# A nanobody against a TrmH family RNA methyltransferase

The target is a TrmH family RNA methyltransferase from the Terrabacteria group, possibly a single domain of the full protein.

Target sequence: MQNNIINITSTSNETIKYFISLNDKKTRMNAKRFIVEGYHLVNEASKTNLLEAIISTDEKELKKINNVKRYLVNDAIINKIATTKNPQNILGIVKMLDHNITNLLPIIKGNKTKLIMLDDVNDPGNLGTIIRTAAGLGYDGIIMSPNTVDLYNEKVIRSTQGVMFKIPIIKANLQEIIKLLKKEKVFCIGTALTNAKDVKHITKKDKFAICLGNEAKGISKEVLDNMDENVKIAMKNDVESLNVSIAAGIIMYEMME

The starting binder is a nanobody of 124 residues: EVQLVESGGGVVQPGRSLRLSCAASGFSIDQLFMHWVRQAPGKGLEWIGNIGIFGDTYYNPSLKSLVTISRDDSTNTLYLQMNSLRAEDTAIYYCARSGNADLDEDILRSLDYWGKGTLVTVSS

Numbering runs sequentially along each chain and follows no antibody scheme. The site combines a target helix carrying E14, T15, K17, Y18 and F19, the preceding loop from T9 to N13, and strand residues including I6, I8, R33, E52, K69, Y71 and I93. The nanobody meets it with its three binding loops, CDR1, CDR2 and CDR3.

All structures and binding effects here are predicted by computer, and none has been measured. Each mutant is made from the best design so far and compared with it.

## The CDR3 loop and the CDR1 contacts

What happens when L103D puts an acid in place of a leucine in CDR3? The replacement is expected to enhance affinity, and it is carried forward. L103 has no lasting contact with the target, and D103 only grazes target S12. Its neighbours, however, gain contacts: binder D102 hydrogen-bonds to target S10, and binder D104 forms a salt bridge with target K17. The benefit may therefore come from how the loop settles.

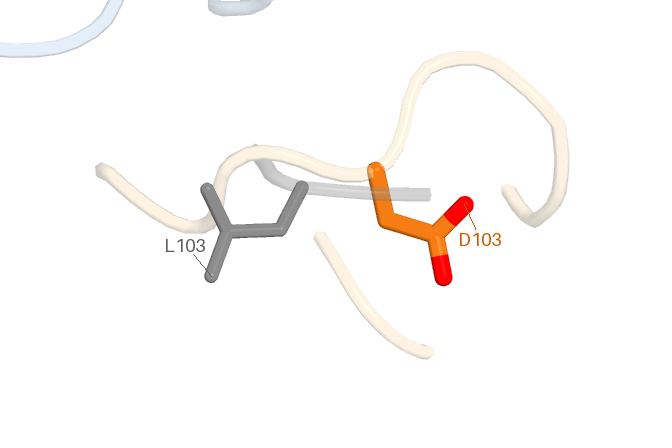
L103D is shown with the old side chain gray and the new one orange; target residues, blue in these close-ups, are too distant to appear here. These views use one predicted model apiece and draw its polar contacts as dashes; the description keeps to bonds found in a majority of the models.

How does H35A, which trims a CDR1 histidine to a methyl group, fare? It is inferior by the score, so H35 stays. The histidine hydrogen-bonds to target E14, which an alanine side chain cannot do, and binder N50 loses its bond to E14 too. CDR3 also gives up bonds to target S10 and S12. New hydrogen bonds from binder F33 and S98 apparently do not compensate.

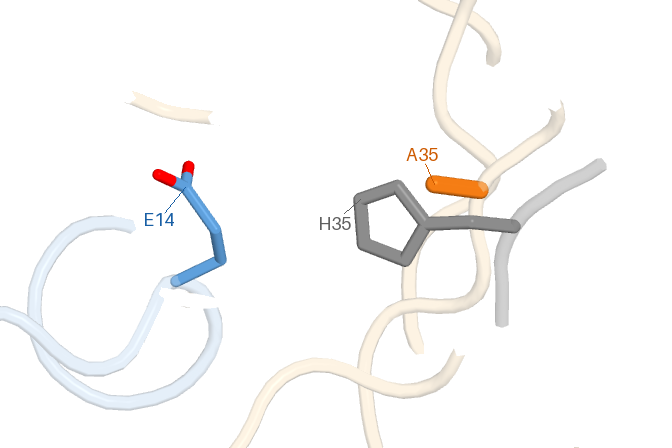
H35A is shown beside target E14.

What does Q31M do in the same loop? Predicted affinity rises, and this mutant becomes the best design so far. Q31 rests against target I6 and bonds through its backbone to target Y71. M31 keeps both contacts while also lying against target N4, K69, R70 and Y71. A flexible, nonpolar side chain probably suits this surface, since even lysine and arginine offer hydrocarbon stems to pack against.

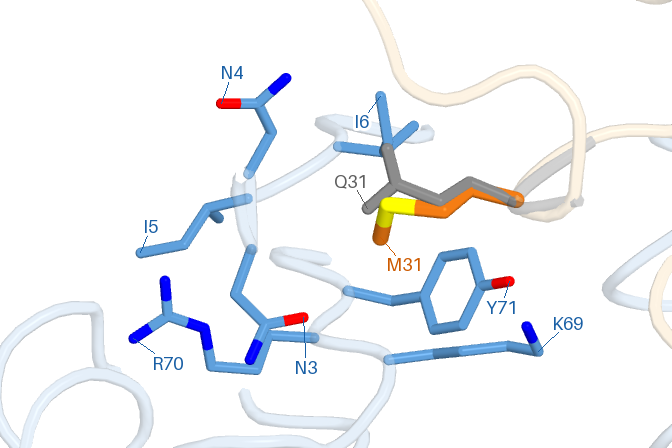
Q31M is shown among target residues including N4, I6, K69, R70 and Y71.

And what of D30T next door? This replacement is expected to reduce affinity and is dropped. D30 holds target K69 with a salt bridge and a backbone hydrogen bond, whereas T30 merely brushes target K69 and Y71. The negative charge likely helps seat this end of CDR1 against the lysine.

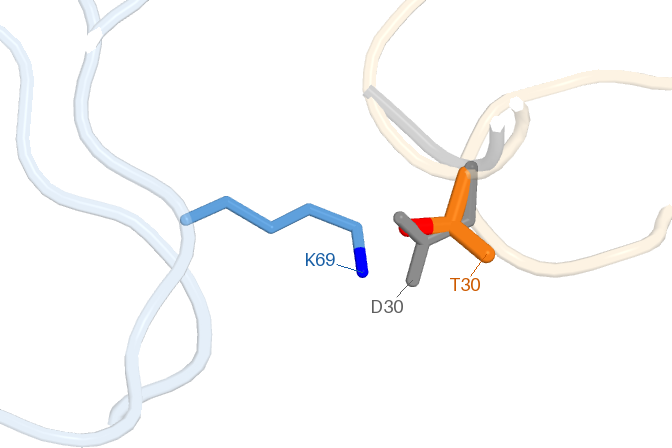
D30T is shown next to target K69.

## CDR2 and the middle of CDR1

How does the interface respond when F54Y adds a hydroxyl to a CDR2 ring? By the score the mutant is inferior, and F54 remains. Phenylalanine nestles among target Y18, R33, E52, K69 and I93. Tyrosine gains a hydrogen bond to E52 but loses touch with I93, and binder N50 no longer bonds to target E14. Accommodating the hydroxyl may shift the ring, costing more than the new bond returns.

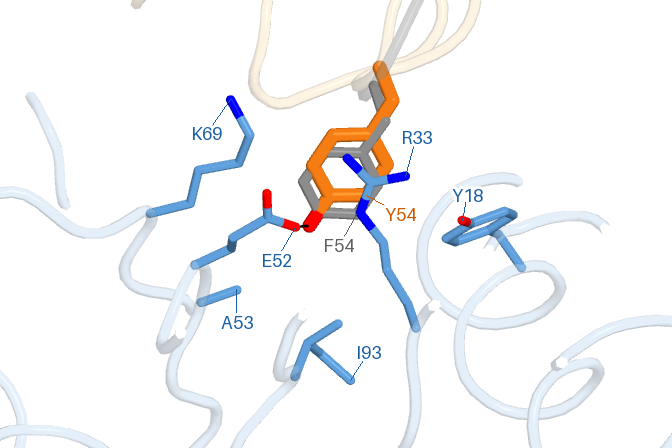
F54Y is shown with target Y18, R33, E52, A53, K69 and I93.

What follows when L32W brings a tryptophan into CDR1? Predicted affinity falls sharply, so leucine is kept. L32 contacts target I6 and I8, while W32 retains only I6. Binder I53 picks up target Y71, but binder M31 loses target R70, and the binder's R71 ends up near the similarly charged target K69. The bulky ring seems to push the surrounding interface out of register.

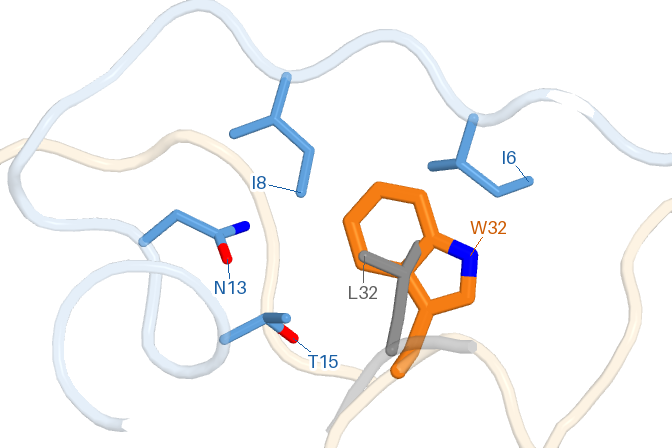
L32W is shown with target I6, I8, N13 and T15.

Back in CDR2, what comes of F54E? It is far inferior by the score and is discarded. The mutant cannot be placed reliably on the target, so there are no new contacts to interpret. Plausibly, glutamate gives up the ring's packing and brings a negative charge near target E52, even though target R33 and K69 offer positive charges nearby.

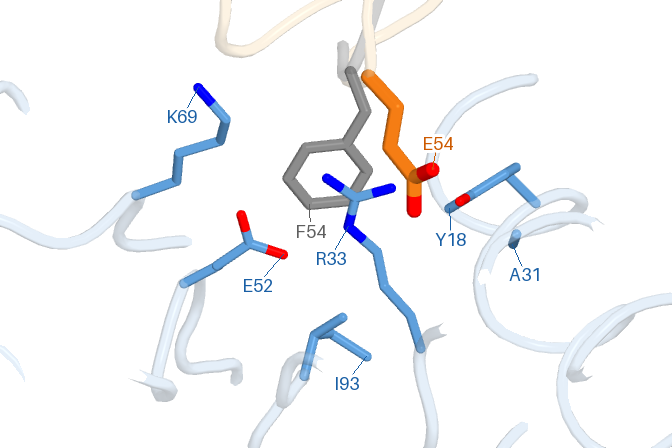
F54E is laid onto the earlier design's pose, near target Y18, R33, E52, K69 and I93.

How does the neutral amide of F54Q compare with phenylalanine? It is expected to reduce affinity, and F54 again stays. Q54 lies against target Y18 and R33, hydrogen-bonding to Y18 and the backbone of target A31. It leaves target E52, K69 and I93, however, and binder I53 moves from K69 to Y18. With tyrosine and glutamate, this suggests that nonpolar filling matters more here than added polar bonds.

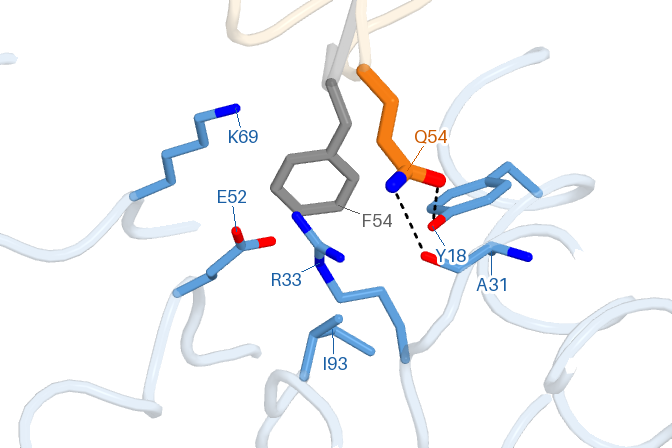
F54Q is shown with target Y18, A31, R33, E52, K69 and I93.

What if F33D exchanges a CDR1 ring for an acid? The modelled loss of affinity is large, and the replacement is rejected. F33 lies across target E14, T15 and Y18. D33 hydrogen-bonds to T15 but loses Y18 and puts its charge beside E14, which in turn loses its bonds to binder H35 and N50. Repulsion probably compounds the lost packing.

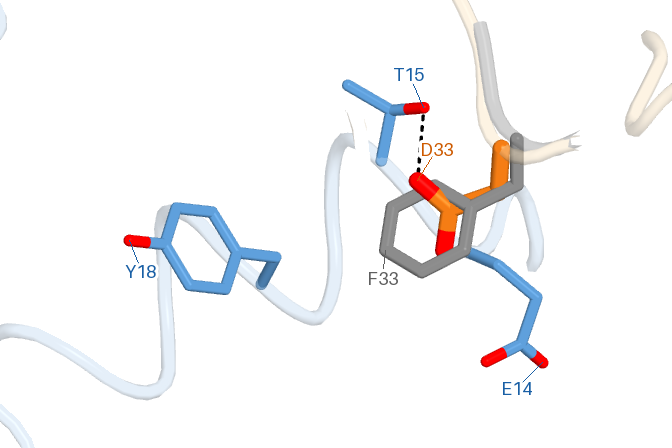
F33D is shown against target E14, T15 and Y18.

Where does M31N leave the design? It is inferior by the score, so methionine stays. N31 keeps the contact with target I6 and the backbone bond to target Y71, much as the original glutamine does, but lacks methionine's wider packing. Both amides thus point to the value of a long nonpolar side chain here.

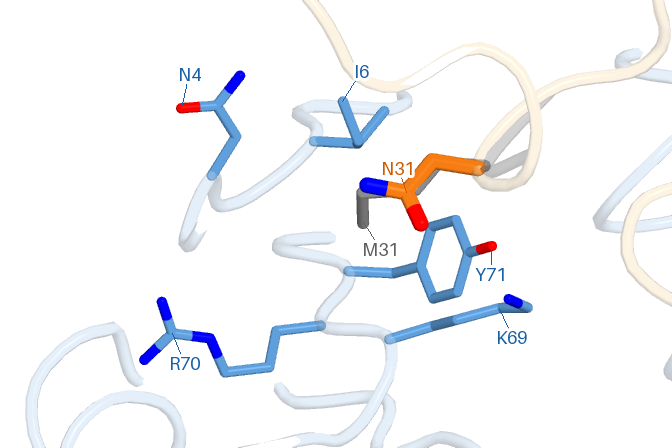
M31N is shown with target N4, I6, K69, R70 and Y71.

## Around the target's helix and the loop before it

What is the effect of D102G, which removes a CDR3 side chain? It is expected to reduce affinity greatly, and D102 is retained. In the best design so far, D102 only skims target S12, and the mutant has no trustworthy bound arrangement, so the contacts do not explain the result. Glycine's flexibility may unsettle the loop.

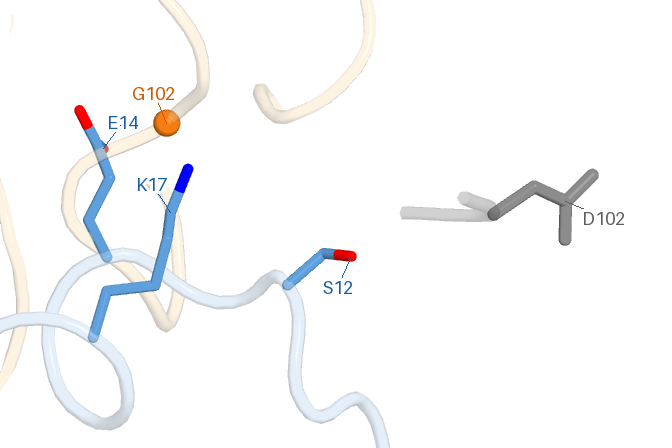
D102G is laid onto the earlier design's pose, with target S12, E14 and K17.

How does CDR2 take the proline of I53P? Predicted affinity drops, leaving I53 in place. Isoleucine spans target T15, F19 and K69, linking helix and strand, while proline reaches only K69. Binder F54 picks up F19, but binder D30 loses its backbone bond to K69. Proline's shorter reach and constrained backbone could both contribute.

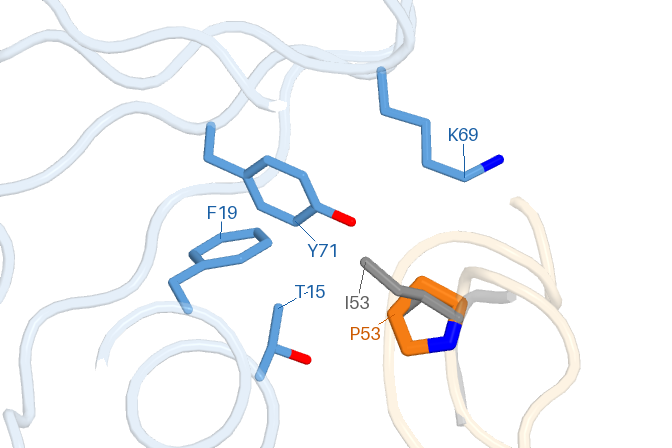
I53P is shown with target T15, F19, K69 and Y71.

What about F33L, which swaps one nonpolar side chain for another? This mutant is far inferior by the score and is set aside. L33 still meets target E14 and Y18 but loses T15. Its neighbours rearrange: binder L32 trades target I6 for T15, binder M31 leaves target R70, and binder D30 loses its backbone bond to target K69. Nonpolar character alone seems insufficient without the broad, flat ring.

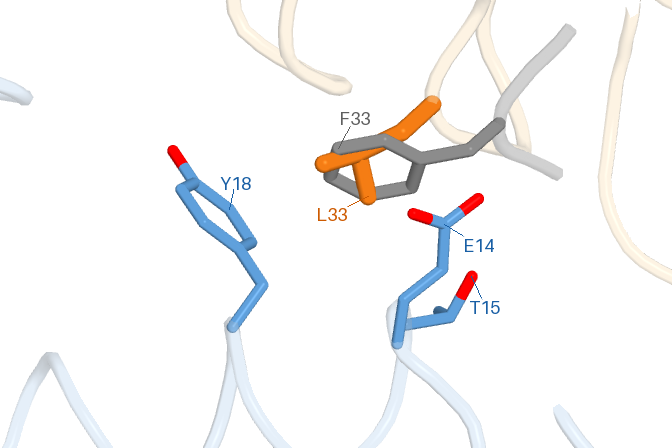
F33L is shown against target E14, T15 and Y18.

What does S98G change at the start of CDR3? A large fall in affinity is predicted, so serine stays. S98 makes only glancing contact with target N13 and E14, and G98 with E14 alone, a difference too small to explain the outcome. As at position 102, glycine might loosen the loop's shape.

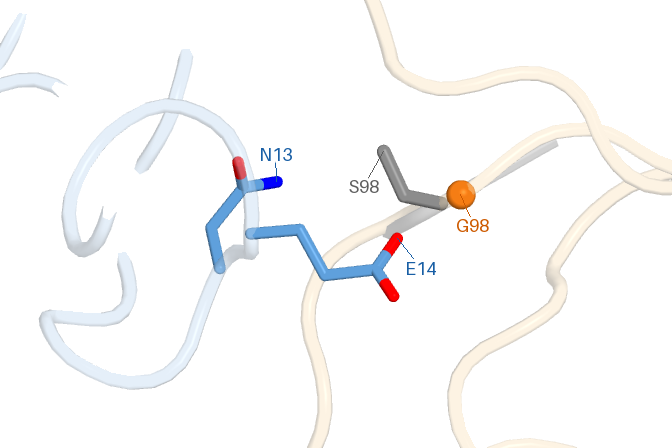
S98G is shown beside target N13 and E14.

Further along CDR3, how does N100T turn out? It is superior by the score and joins the best design so far. N100 touches target T9 and hydrogen-bonds to its backbone. T100 instead rests on target I8 and pairs backbone to backbone with target T9 and S10, while binder E105 gains a salt bridge to target K17. Threonine's branched side chain favors extended backbones, which may encourage this strand-like pairing.

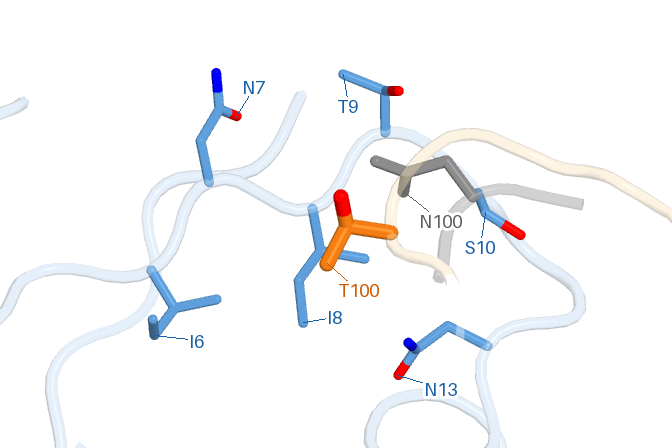
N100T is shown with target I6, N7, I8, T9, S10 and N13.

What happens when F33K brings a positive charge into CDR1? Affinity is expected to fall steeply, and phenylalanine is kept. Lysine could in principle pair with target E14, but no dependable placement of the mutant emerges. Since acidic, aliphatic and basic replacements all fare poorly, the likeliest common cause is loss of the ring's fit against the helix.

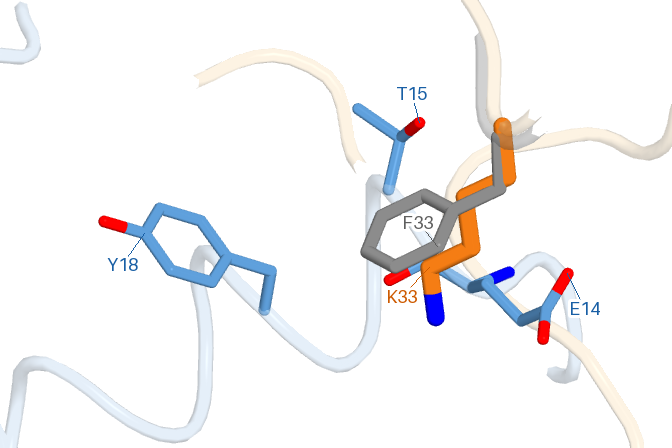
F33K is laid onto the earlier design's pose, with target E14, T15 and Y18.

What does D103L do, restoring the original leucine now that M31 and T100 are present? It is expected to reduce affinity, so aspartate stays. In this setting D103 hydrogen-bonds to target S10 and T11 and to the backbone of T11 and S12. Leucine's side chain cannot make such bonds and scarcely reaches S12. Binder S98 gains bonds to target N13 and E14, apparently without making up the loss.

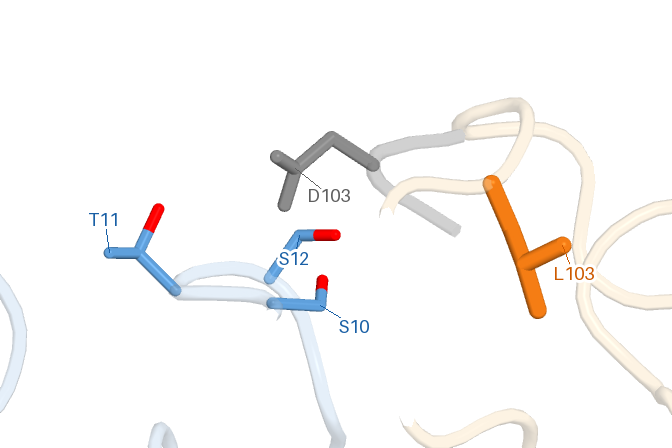
D103L is shown beside target S10, T11 and S12.

## The whole interface

The best design overall carries L103D, Q31M and N100T. It is far superior to the starting nanobody by the score, and its interface is predicted with confidence.

Final sequence: EVQLVESGGGVVQPGRSLRLSCAASGFSIDMLFMHWVRQAPGKGLEWIGNIGIFGDTYYNPSLKSLVTISRDDSTNTLYLQMNSLRAEDTAIYYCARSGTADDDEDILRSLDYWGKGTLVTVSS

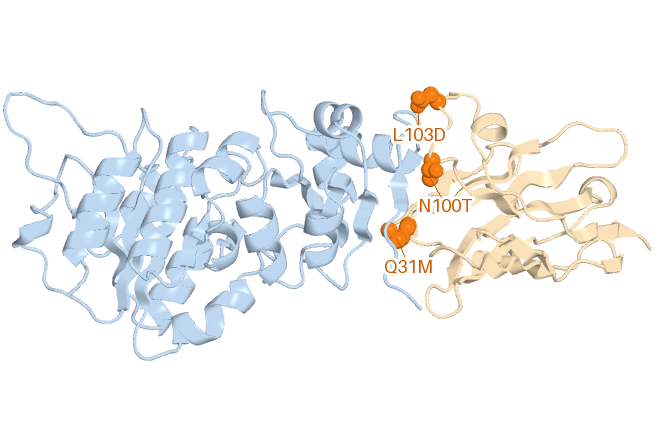
The final complex is shown with the target pale blue, the binder pale orange, and the side chains changed by Q31M, N100T and L103D as orange spheres.

So what does this target want from a binder? The predictions favor closely fitted nonpolar side chains at the core. Binder F33 lies on the target helix, binder F54 sits between helix and strands, and binder I53 bridges the two. A long, flexible M31 and a moderately sized L32 in the binder cover the surface around target I6.

Around that core, they favor matched polar partners: an acid at binder position 30 for target K69, and hydrogen-bond donors, binder H35 and N50, for target E14. In CDR3, they favor threonine at 100 for backbone pairing and aspartate at 103 for the target loop's hydroxyl and backbone groups, with a nearby acid facing target K17.

They argue against polar groups at binder position 54, tryptophan at 32, proline at 53, and giving up the ring at 33. They also disfavor glycine at 98 or 102, where a residue can matter greatly despite making little direct contact with the target.